# Side-chain substitutions in a nanobody modelled against a RelE/ParE family toxin

Target, a type II toxin-antitoxin system RelE/ParE family toxin from Chitinophagaceae: MKVFSVLFTPEAKNDTLKARNWYERHNIGLARSFQECLDSKIESLKRNPLAASYLYKNLRSSKIKRFPYNIIYKVSGNQIQIIAIFHHSRNPREWKKRI

Starting binder, a 126-residue nanobody (VHH): EVQLVESGGGLVQPGGSLRLSCAASGRTVEDPNMAWFRQAPGQEREFVAGINWFGSKTLYADSVRGRFTNSRDNSKNTLYLQMNSLRAEDTAVYYCAADSKYYYYPPPSEDEYDYWGQGTLVTVSS

In silico complex, binder last:
Amino acid sequence: MKVFSVLFTPEAKNDTLKARNWYERHNIGLARSFQECLDSKIESLKRNPLAASYLYKNLRSSKIKRFPYNIIYKVSGNQIQIIAIFHHSRNPREWKKRI
Amino acid sequence: EVQLVESGGGLVQPGGSLRLSCAASGRTVEDPNMAWFRQAPGQEREFVAGINWFGSKTLYADSVRGRFTNSRDNSKNTLYLQMNSLRAEDTAVYYCAADSKYYYYPPPSEDEYDYWGQGTLVTVSS
């Protein structure tokens, strides 16, 4: 059984911190909830990284529950590489520049 | 460059508690994964506890699970290790470490950590 590691690109890490900081400024409970929902999604991806359909080229997309963000990622060997944590209202062109 | 300085070590009786701190300073990747390792005399350095850069995942070595609590305060760039129910076998120099990679989970292997403190001694003795 393959063991998957999860890596974030620098841009995806920044996306994550910006989202959490934005929620924290408004309500620490929302920031915690965002953190928990992201963790849950990462665990789900580790268990079944190929469950989500392809979105664009070799990238897949999965929604973070309860929040208007998607995880944009790809699978290479035993690595899950998170390319973006992307708000639903933003232009997809912004994360497409990262590939 | 990141500099890590541990503090809070000392002498404590079995069953006692101690809280270690690790202050991080300098330029690095924002909010690295951080971990505690320990080394007893004549032993290899071993993973104790880790916390990811997001602050949401903590991992513990089996030998300390349930007794030690790892936490971080990113506003102060400080990592903490609350050690309860201490035993003689917890006697060791405790090192703070930080990585420079973007793993979501803190790695348990010391080879994945790029920055290390000088260590703080914890002695558990009656």

The site spanned a target strand, including Val6, Leu7 and Phe8, and neighbouring helical surfaces bearing Pro10, Lys13, Thr16, Arg20, Gln35, Leu38, Asp39, Ile42, Glu43 and Lys46. In the starting model, the binder's CDR3 paired with the strand through backbone hydrogen bonds, CDR2 lay against the helices, and CDR1 reached target Lys13. All structures and binding effects described here were inferred by computation, not observed experimentally.

Residues are numbered sequentially along each chain, without an antibody numbering scheme. Substitutions always refer to the binder, and each variant was built on and compared with the best design up to that point, termed the template.

## 1. Ser56→Lys

With Ser56→Lys in place, predicted binding was about the same as for the template. In CDR2, serine had rested against target Gln35 and hydrogen-bonded to target Asp39. Lysine only grazed Asp39, forming no salt bridge despite its complementary charge. The serine contacts appeared dispensable, but the template was kept.

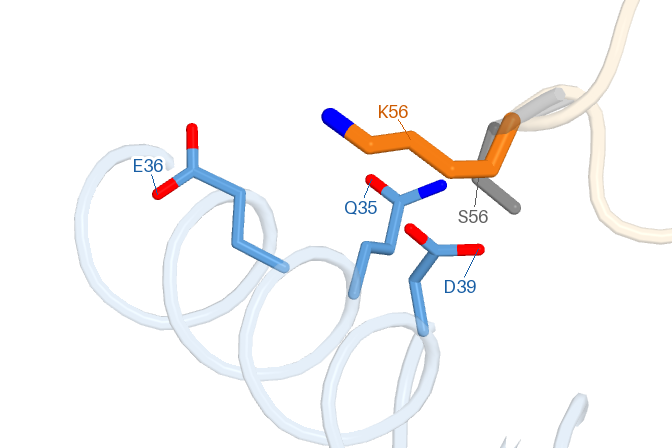
Ser56→Lys near target Gln35, Glu36 and Asp39, with the old side chain in gray, the new one in orange and target residues in blue. Each close-up shows one of several predicted models, with close polar atoms joined by dashes; the description keeps to bonds found in a majority of the models.

## 2. Trp53→Phe

The modelled grip of the Trp53→Phe variant on the target tightened. Tryptophan in CDR2 had covered target Phe8, Lys13, Thr16 and Leu17, whereas phenylalanine touched only Phe8 and Lys13. The adjacent binder Phe54 gained contact with target Phe8 and stopped packing against Arg20, while binder Asp31 and Tyr105 lost links to target Lys13 and Ile42, respectively. The smaller ring may have let the loop settle better around target Phe8. This variant became the template.

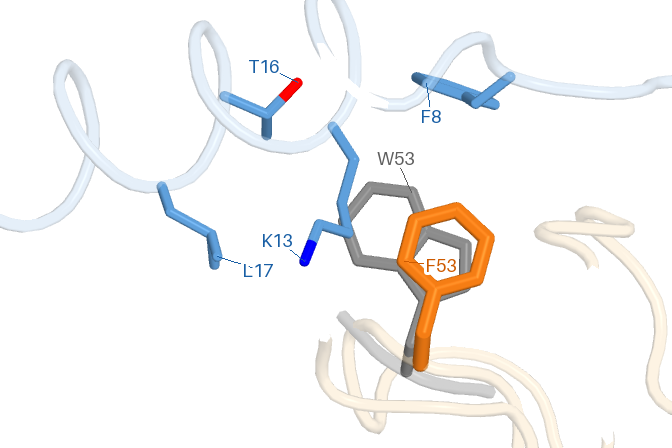
Trp53→Phe with target Phe8, Lys13, Thr16 and Leu17.

## 3. Tyr104→Asn

The Tyr104→Asn variant was predicted to underperform the template by a wide margin. Tyr104 in CDR3 had paired with the backbone of target Val6, packed against Val6, Phe8, Asp39 and Ile42, and hydrogen-bonded to Asp39. With asparagine, the binder could not be placed reliably on the target. A short polar side chain probably could not fill this largely hydrophobic space between strand and helix, and tyrosine was retained.

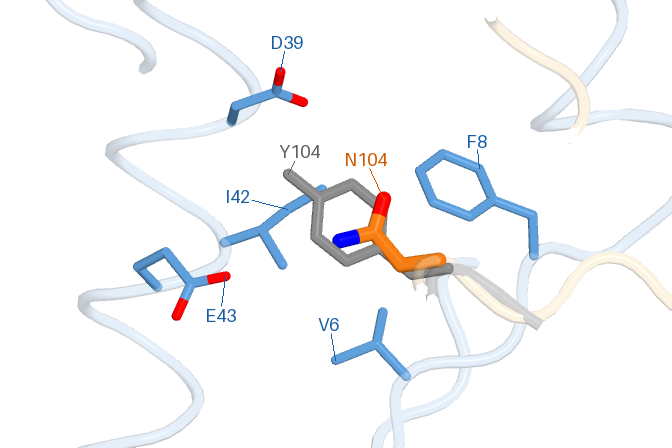
Tyr104→Asn with target Val6, Phe8, Asp39, Ile42 and Glu43.

## 4. Tyr105→Asp

Computed binding after Tyr105→Asp was better than that of the template. The CDR3 tyrosine had lain against target Glu43 and Lys46 and hydrogen-bonded to Glu43. Aspartate instead formed a salt bridge with Lys46, which presumably outweighed both the lost packing and its proximity to the like-charged Glu43. The substitution was carried forward.

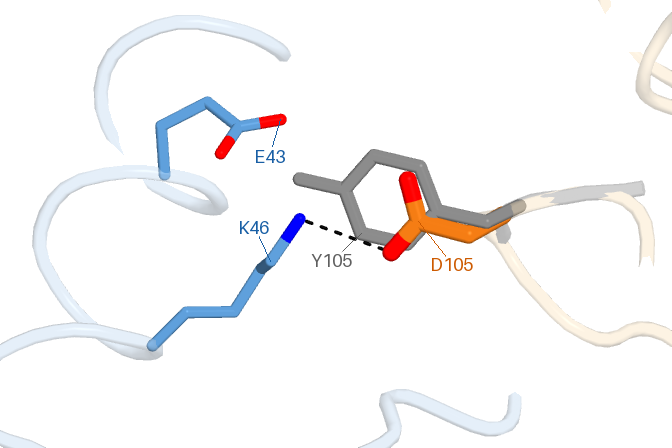
Tyr105→Asp with target Glu43 and Lys46.

## 5. Phe54→Leu

The binder bearing Phe54→Leu was expected to stick to the target as well as the template did. Leucine kept the CDR2 contacts with target Thr16 and Gln35 and a backbone hydrogen bond to Arg20, but no longer reached Phe8 or Leu38. Binder Asp31 newly touched target Leu17. A smaller hydrophobic side chain seemed sufficient here, although the template remained unchanged.

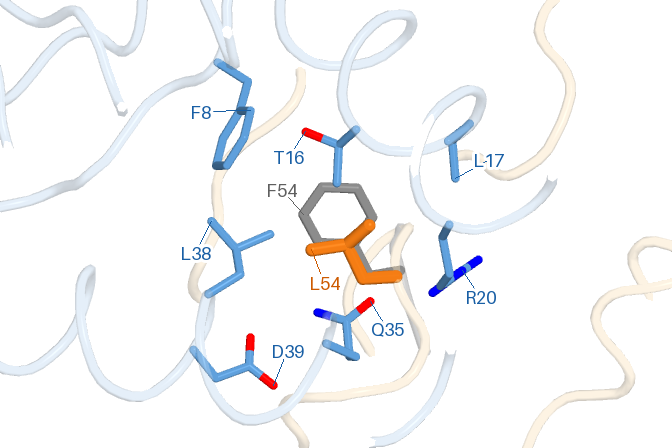
Phe54→Leu with target Phe8, Thr16, Leu17, Arg20, Gln35, Leu38 and Asp39.

## 6. Lys57→Tyr + Tyr102→Met

Lys57→Tyr + Tyr102→Met appeared to leave predicted affinity lower. Lys57 in CDR2 had formed a salt bridge with target Glu43, close to the like-charged Lys46; tyrosine made no lasting contact. In CDR3, Met102 preserved the backbone pairing with target Phe8 and the packing on Phe8, Pro10 and Lys13. Binder Asp31 regained a backbone hydrogen bond to target Lys13, and binder Phe54 left target Leu38. The lost salt bridge was a plausible cause, but the substitutions were not tested separately. Neither was kept.

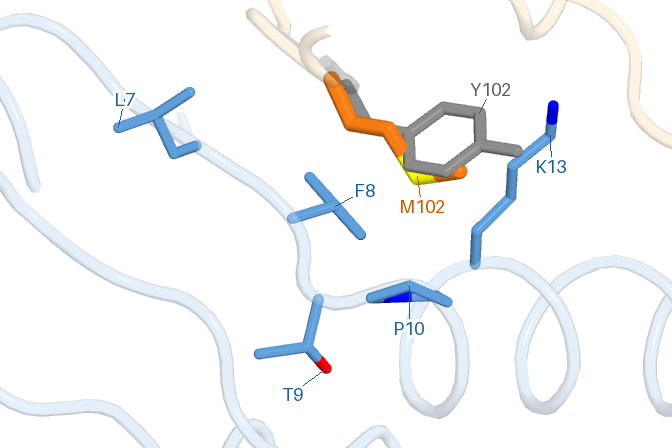
Tyr102→Met with target Leu7, Phe8, Thr9, Pro10 and Lys13.

## 7. Phe53→Ser + Tyr104→Leu

With Phe53→Ser + Tyr104→Leu in place, predicted binding was far weaker than for the template. Ser53 lost target Phe8 and only brushed Lys13, while binder Phe54 gained contact with Lys13 and lost Leu38. Leu104 retained the backbone pairing and touched target Val6, Phe8 and Ile42, but neither packed against nor hydrogen-bonded to Asp39. Both rings flanking target Phe8 had been removed, so either loss could have contributed. The variant was discarded.

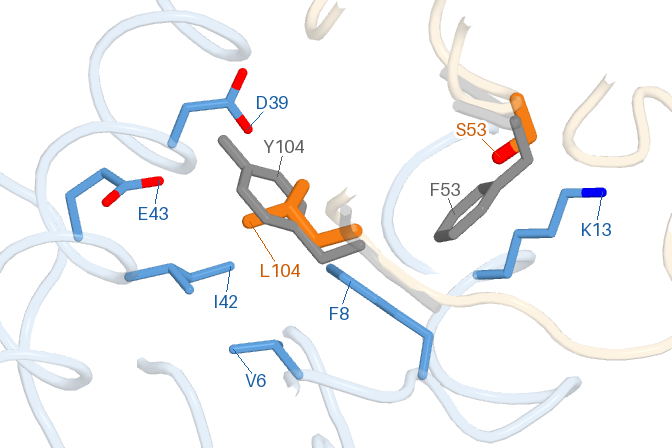
Phe53→Ser + Tyr104→Leu with target Val6, Phe8, Lys13, Asp39, Ile42 and Glu43.

## 8. Asp105→Gly

The modelled grip of the Asp105→Gly variant loosened. Glycine made no stable contact, removing both the salt bridge to target Lys46 and the unfavourable approach to target Glu43. This suggested that the attraction had been worth more than the repulsion cost, although added loop flexibility may also have mattered. Aspartate stayed.

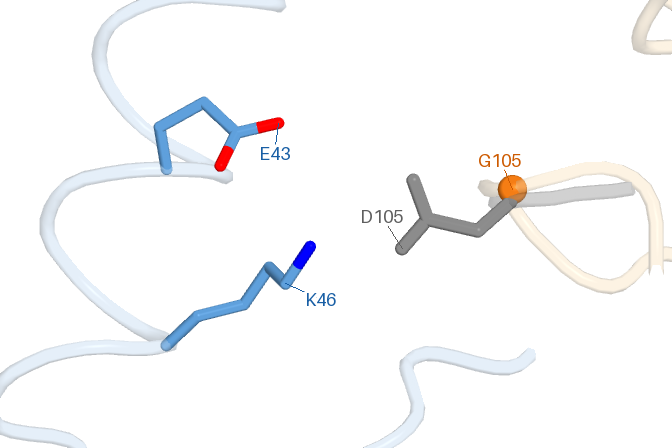
Asp105→Gly with target Glu43 and Lys46.

## 9. Tyr102→Phe

The Tyr102→Phe variant was computed to perform like the template. Phenylalanine reproduced the backbone pairing with target Phe8 and the packing against Phe8, Pro10 and Lys13, implying that the hydroxyl added little. The template kept its tyrosine.

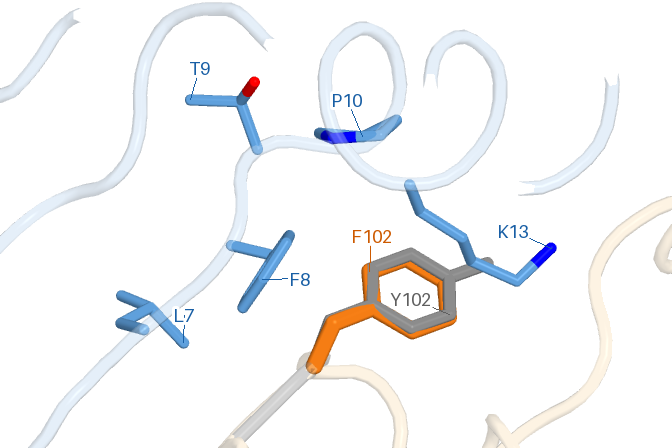
Tyr102→Phe with target Leu7, Phe8, Thr9, Pro10 and Lys13.

## 10. Pro32→Phe + Ser100→Glu

Predicted binding after Pro32→Phe + Ser100→Glu was better than that of the template. Neither position 32 in CDR1 nor position 100 in CDR3 touched the target consistently, before or after. However, binder Asp31 gained a salt bridge with target Lys13. Replacing the adjacent proline may have repositioned CDR1, or the added negative charge may have suited this lysine-bearing surface; neither substitution could be credited alone. Both entered the template.

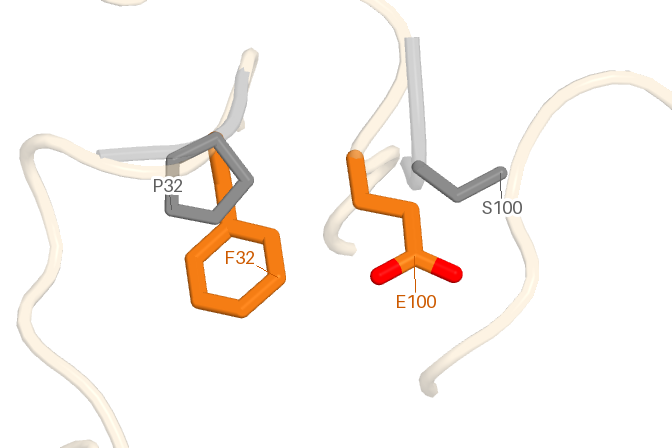
Pro32→Phe + Ser100→Glu, with no target residue near enough to be drawn.

## 11. Tyr104→His

The binder bearing Tyr104→His was predicted to hold the target as well as the template did. Histidine maintained the backbone pairing with target Val6, the packing on Val6, Phe8, Asp39 and Ile42, and the hydrogen bond to Asp39. Like tyrosine, it combines a flat ring with a hydrogen-bond donor, which may explain why it fitted where asparagine had not. The template was unchanged.

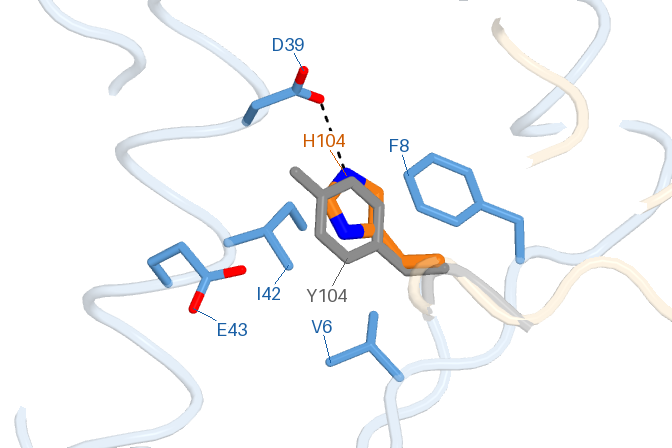
Tyr104→His with target Val6, Phe8, Asp39, Ile42 and Glu43.

## 12. Tyr102→Arg + Asp105→Asn

Tyr102→Arg + Asp105→Asn seemed to lower the computed affinity. Arg102 kept the existing packing and backbone pairing, touched target Thr9 and added a hydrogen bond to the Phe8 backbone. It lacked the hydrogen bond that Tyr102 made to target Lys13 in this template. Asn105 replaced the salt bridge to target Lys46 with a neutral hydrogen bond. Elsewhere, binder Phe54 gained a backbone hydrogen bond to target Arg20, and binder Lys57 no longer approached Lys46. Weaker charge pairing would agree with the Asp105→Gly result, but arginine could also have contributed. Neither substitution was adopted.

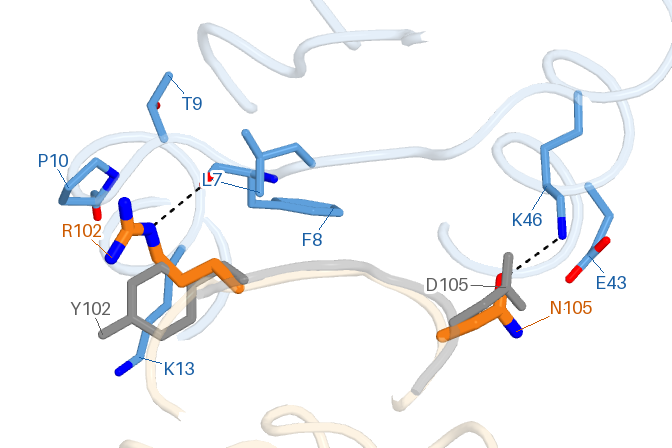
Tyr102→Arg + Asp105→Asn with target Leu7, Phe8, Thr9, Pro10, Lys13, Glu43 and Lys46.

## 13. Tyr102→Phe

With Tyr102→Phe in place on the updated template, predicted binding was again about the same. The ring kept its packing and the backbone its pairing, but the hydrogen bond to target Lys13 disappeared, while binder Phe54 gained a backbone hydrogen bond to target Arg20. The hydroxyl thus seemed optional even when it had a partner. Tyrosine remained.

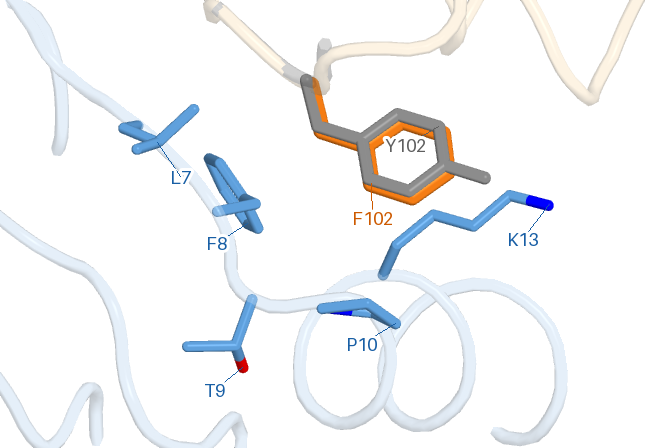
Tyr102→Phe on the updated template, with target Leu7, Phe8, Thr9, Pro10 and Lys13.

## 14. Asp31→Glu + Phe54→Met

The modelled grip of the Asp31→Glu + Phe54→Met variant neither tightened nor loosened. Glu31 lost the salt bridge to target Lys13 and found no steady partner. Met54 matched the packing of phenylalanine on target Phe8, Thr16 and Gln35 and added a backbone hydrogen bond to Arg20. That target arginine also formed a salt bridge with binder Glu30 and lay near the like-charged binder Arg72. Gains and losses may have cancelled, and the template stood.

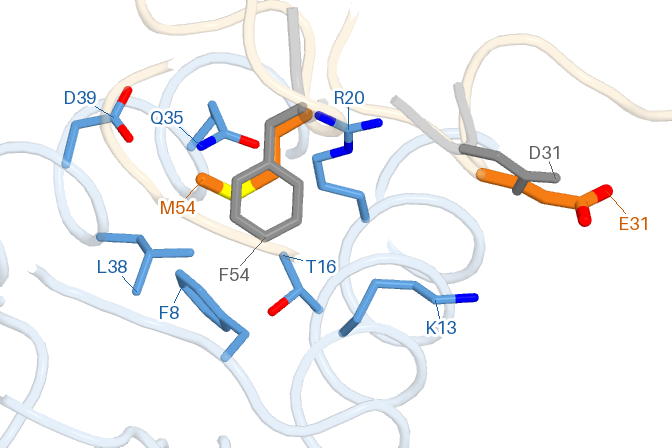
Asp31→Glu + Phe54→Met with target Phe8, Lys13, Thr16, Arg20, Gln35, Leu38 and Asp39.

## 15. Tyr102→Ile

The Tyr102→Ile variant was predicted to underperform the template. Isoleucine still paired with target Phe8 and packed against Phe8, Pro10 and Lys13. The hydrogen bond to Lys13 was lost, although binder Glu30 gained a backbone hydrogen bond to that residue. Because phenylalanine had shed the same bond without penalty, the contacts did not explain the decline. Isoleucine was not kept.

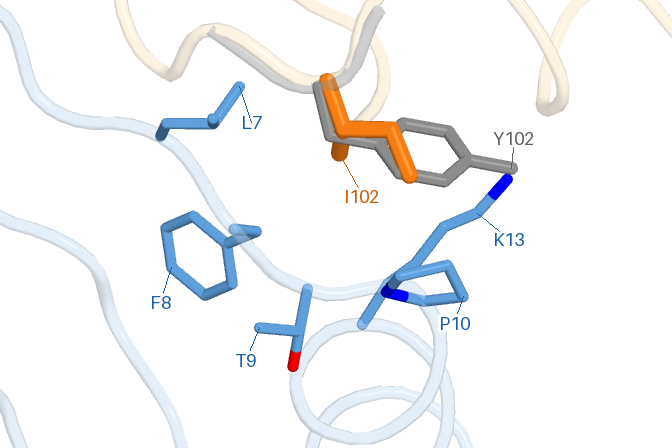
Tyr102→Ile with target Leu7, Phe8, Thr9, Pro10 and Lys13.

## 16. Phe54→Leu + Tyr102→Val

Computed binding after Phe54→Leu + Tyr102→Val was on par with that of the template. Leu54 lost target Phe8, kept Thr16 and Gln35, and gained a backbone hydrogen bond to Arg20. Val102 kept the backbone pairing and packed on target Phe8 and Lys13, but lost Pro10 and the hydrogen bond to Lys13. Binder Glu30 newly contacted target Leu17 and formed a salt bridge with Arg20, while binder Arg27 approached the like-charged target Lys13. The Glu30 contacts may have compensated; in any case, a ring at 102 was not indispensable. The template was retained.

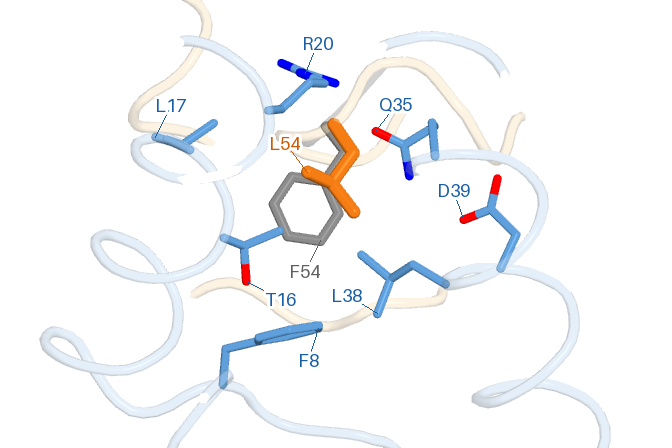
Phe54→Leu with target Phe8, Thr16, Leu17, Arg20, Gln35, Leu38 and Asp39.

## 17. Phe53→Trp + Tyr104→Arg

The binder bearing Phe53→Trp + Tyr104→Arg was expected to adhere far less well than the template. Trp53 recovered target Thr16 and Leu17, while binder Phe54 and Ser56 lost their packing on target Phe8 and Gln35, respectively. Arg104 kept the backbone pairing and hydrophobic contacts and formed salt bridges with target Asp39 and Glu43, but stopped packing on Asp39 and lay near the like-charged Lys46. Tryptophan had already been less favourable at 53, and a flexible, charged side chain may have been a poor replacement for the ring at 104. Their shares could not be separated, and both were rejected.

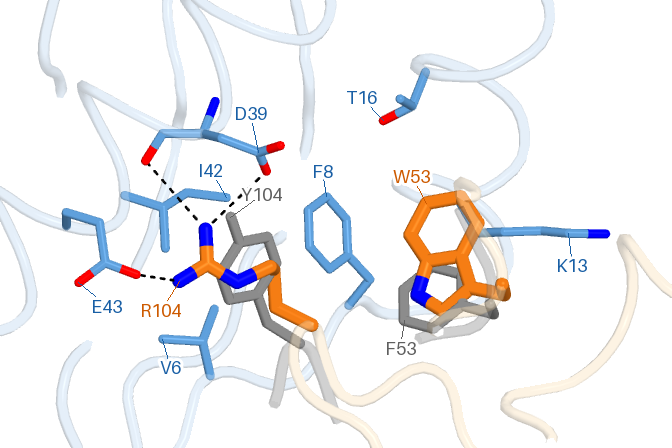
Phe53→Trp + Tyr104→Arg with target Val6, Phe8, Lys13, Thr16, Asp39, Ile42 and Glu43.

## 18. Tyr103→Leu

Tyr103→Leu appeared to leave predicted affinity where it was. Both side chains at this CDR3 position rested on target Leu7, and binder Phe54 additionally touched target Lys13 in the variant. A simple hydrophobic contact seemed adequate on this side of the strand. The template was not replaced.

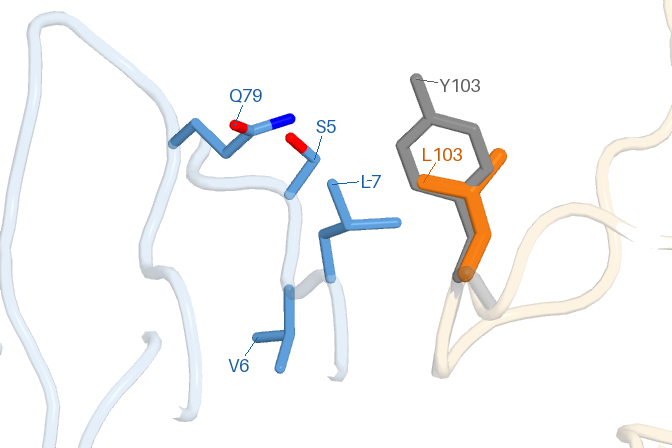
Tyr103→Leu with target Ser5, Val6, Leu7 and Gln79.

## Final design and preferences of the site

The best design was variant 10, which carried Pro32→Phe + Trp53→Phe + Ser100→Glu + Tyr105→Asp. It was predicted to bind far better than the starting nanobody, and its interface was modelled with confidence.

Final binder: EVQLVESGGGLVQPGGSLRLSCAASGRTVEDFNMAWFRQAPGQEREFVAGINFFGSKTLYADSVRGRFTNSRDNSKNTLYLQMNSLRAEDTAVYYCAADEKYYYDPPPSEDEYDYWGQGTLVTVSS

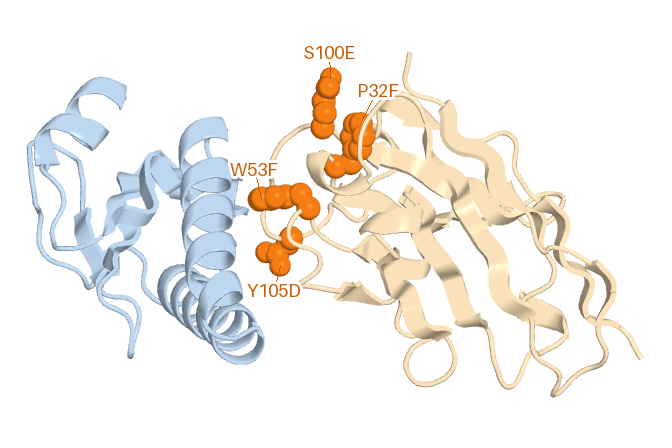
The whole final complex, with the target in pale blue, the binder in pale orange and side chains that differ from the start as orange spheres.

The predictions favoured an interface built on backbone pairing of binder positions 102 and 104 with target Phe8 and Val6. Position 104 appeared the most demanding, preferring tyrosine or histidine, rings able to pack against target Val6, Phe8 and Ile42 while hydrogen-bonding to Asp39. At binder position 53, phenylalanine was preferred to tryptophan against target Phe8 and Lys13. Tyrosine and phenylalanine were the dependable choices at 102, where other side chains gave mixed results. Binder positions 54 and 103 accepted other hydrophobic residues, and 56 tolerated lysine.

Around this core, the models favoured complementary charges: binder Asp105 facing target Lys46 and, less certainly, binder Lys57 facing target Glu43 and an acidic CDR1 residue reaching target Lys13 or Arg20. Binder Phe32 and Glu100 were beneficial as a pair without steady target contact. The predictions argued against asparagine at 104, isoleucine at 102, removing the charge at 105, and combinations that gave up both Phe53 and the ring at 104, even when these created new salt bridges.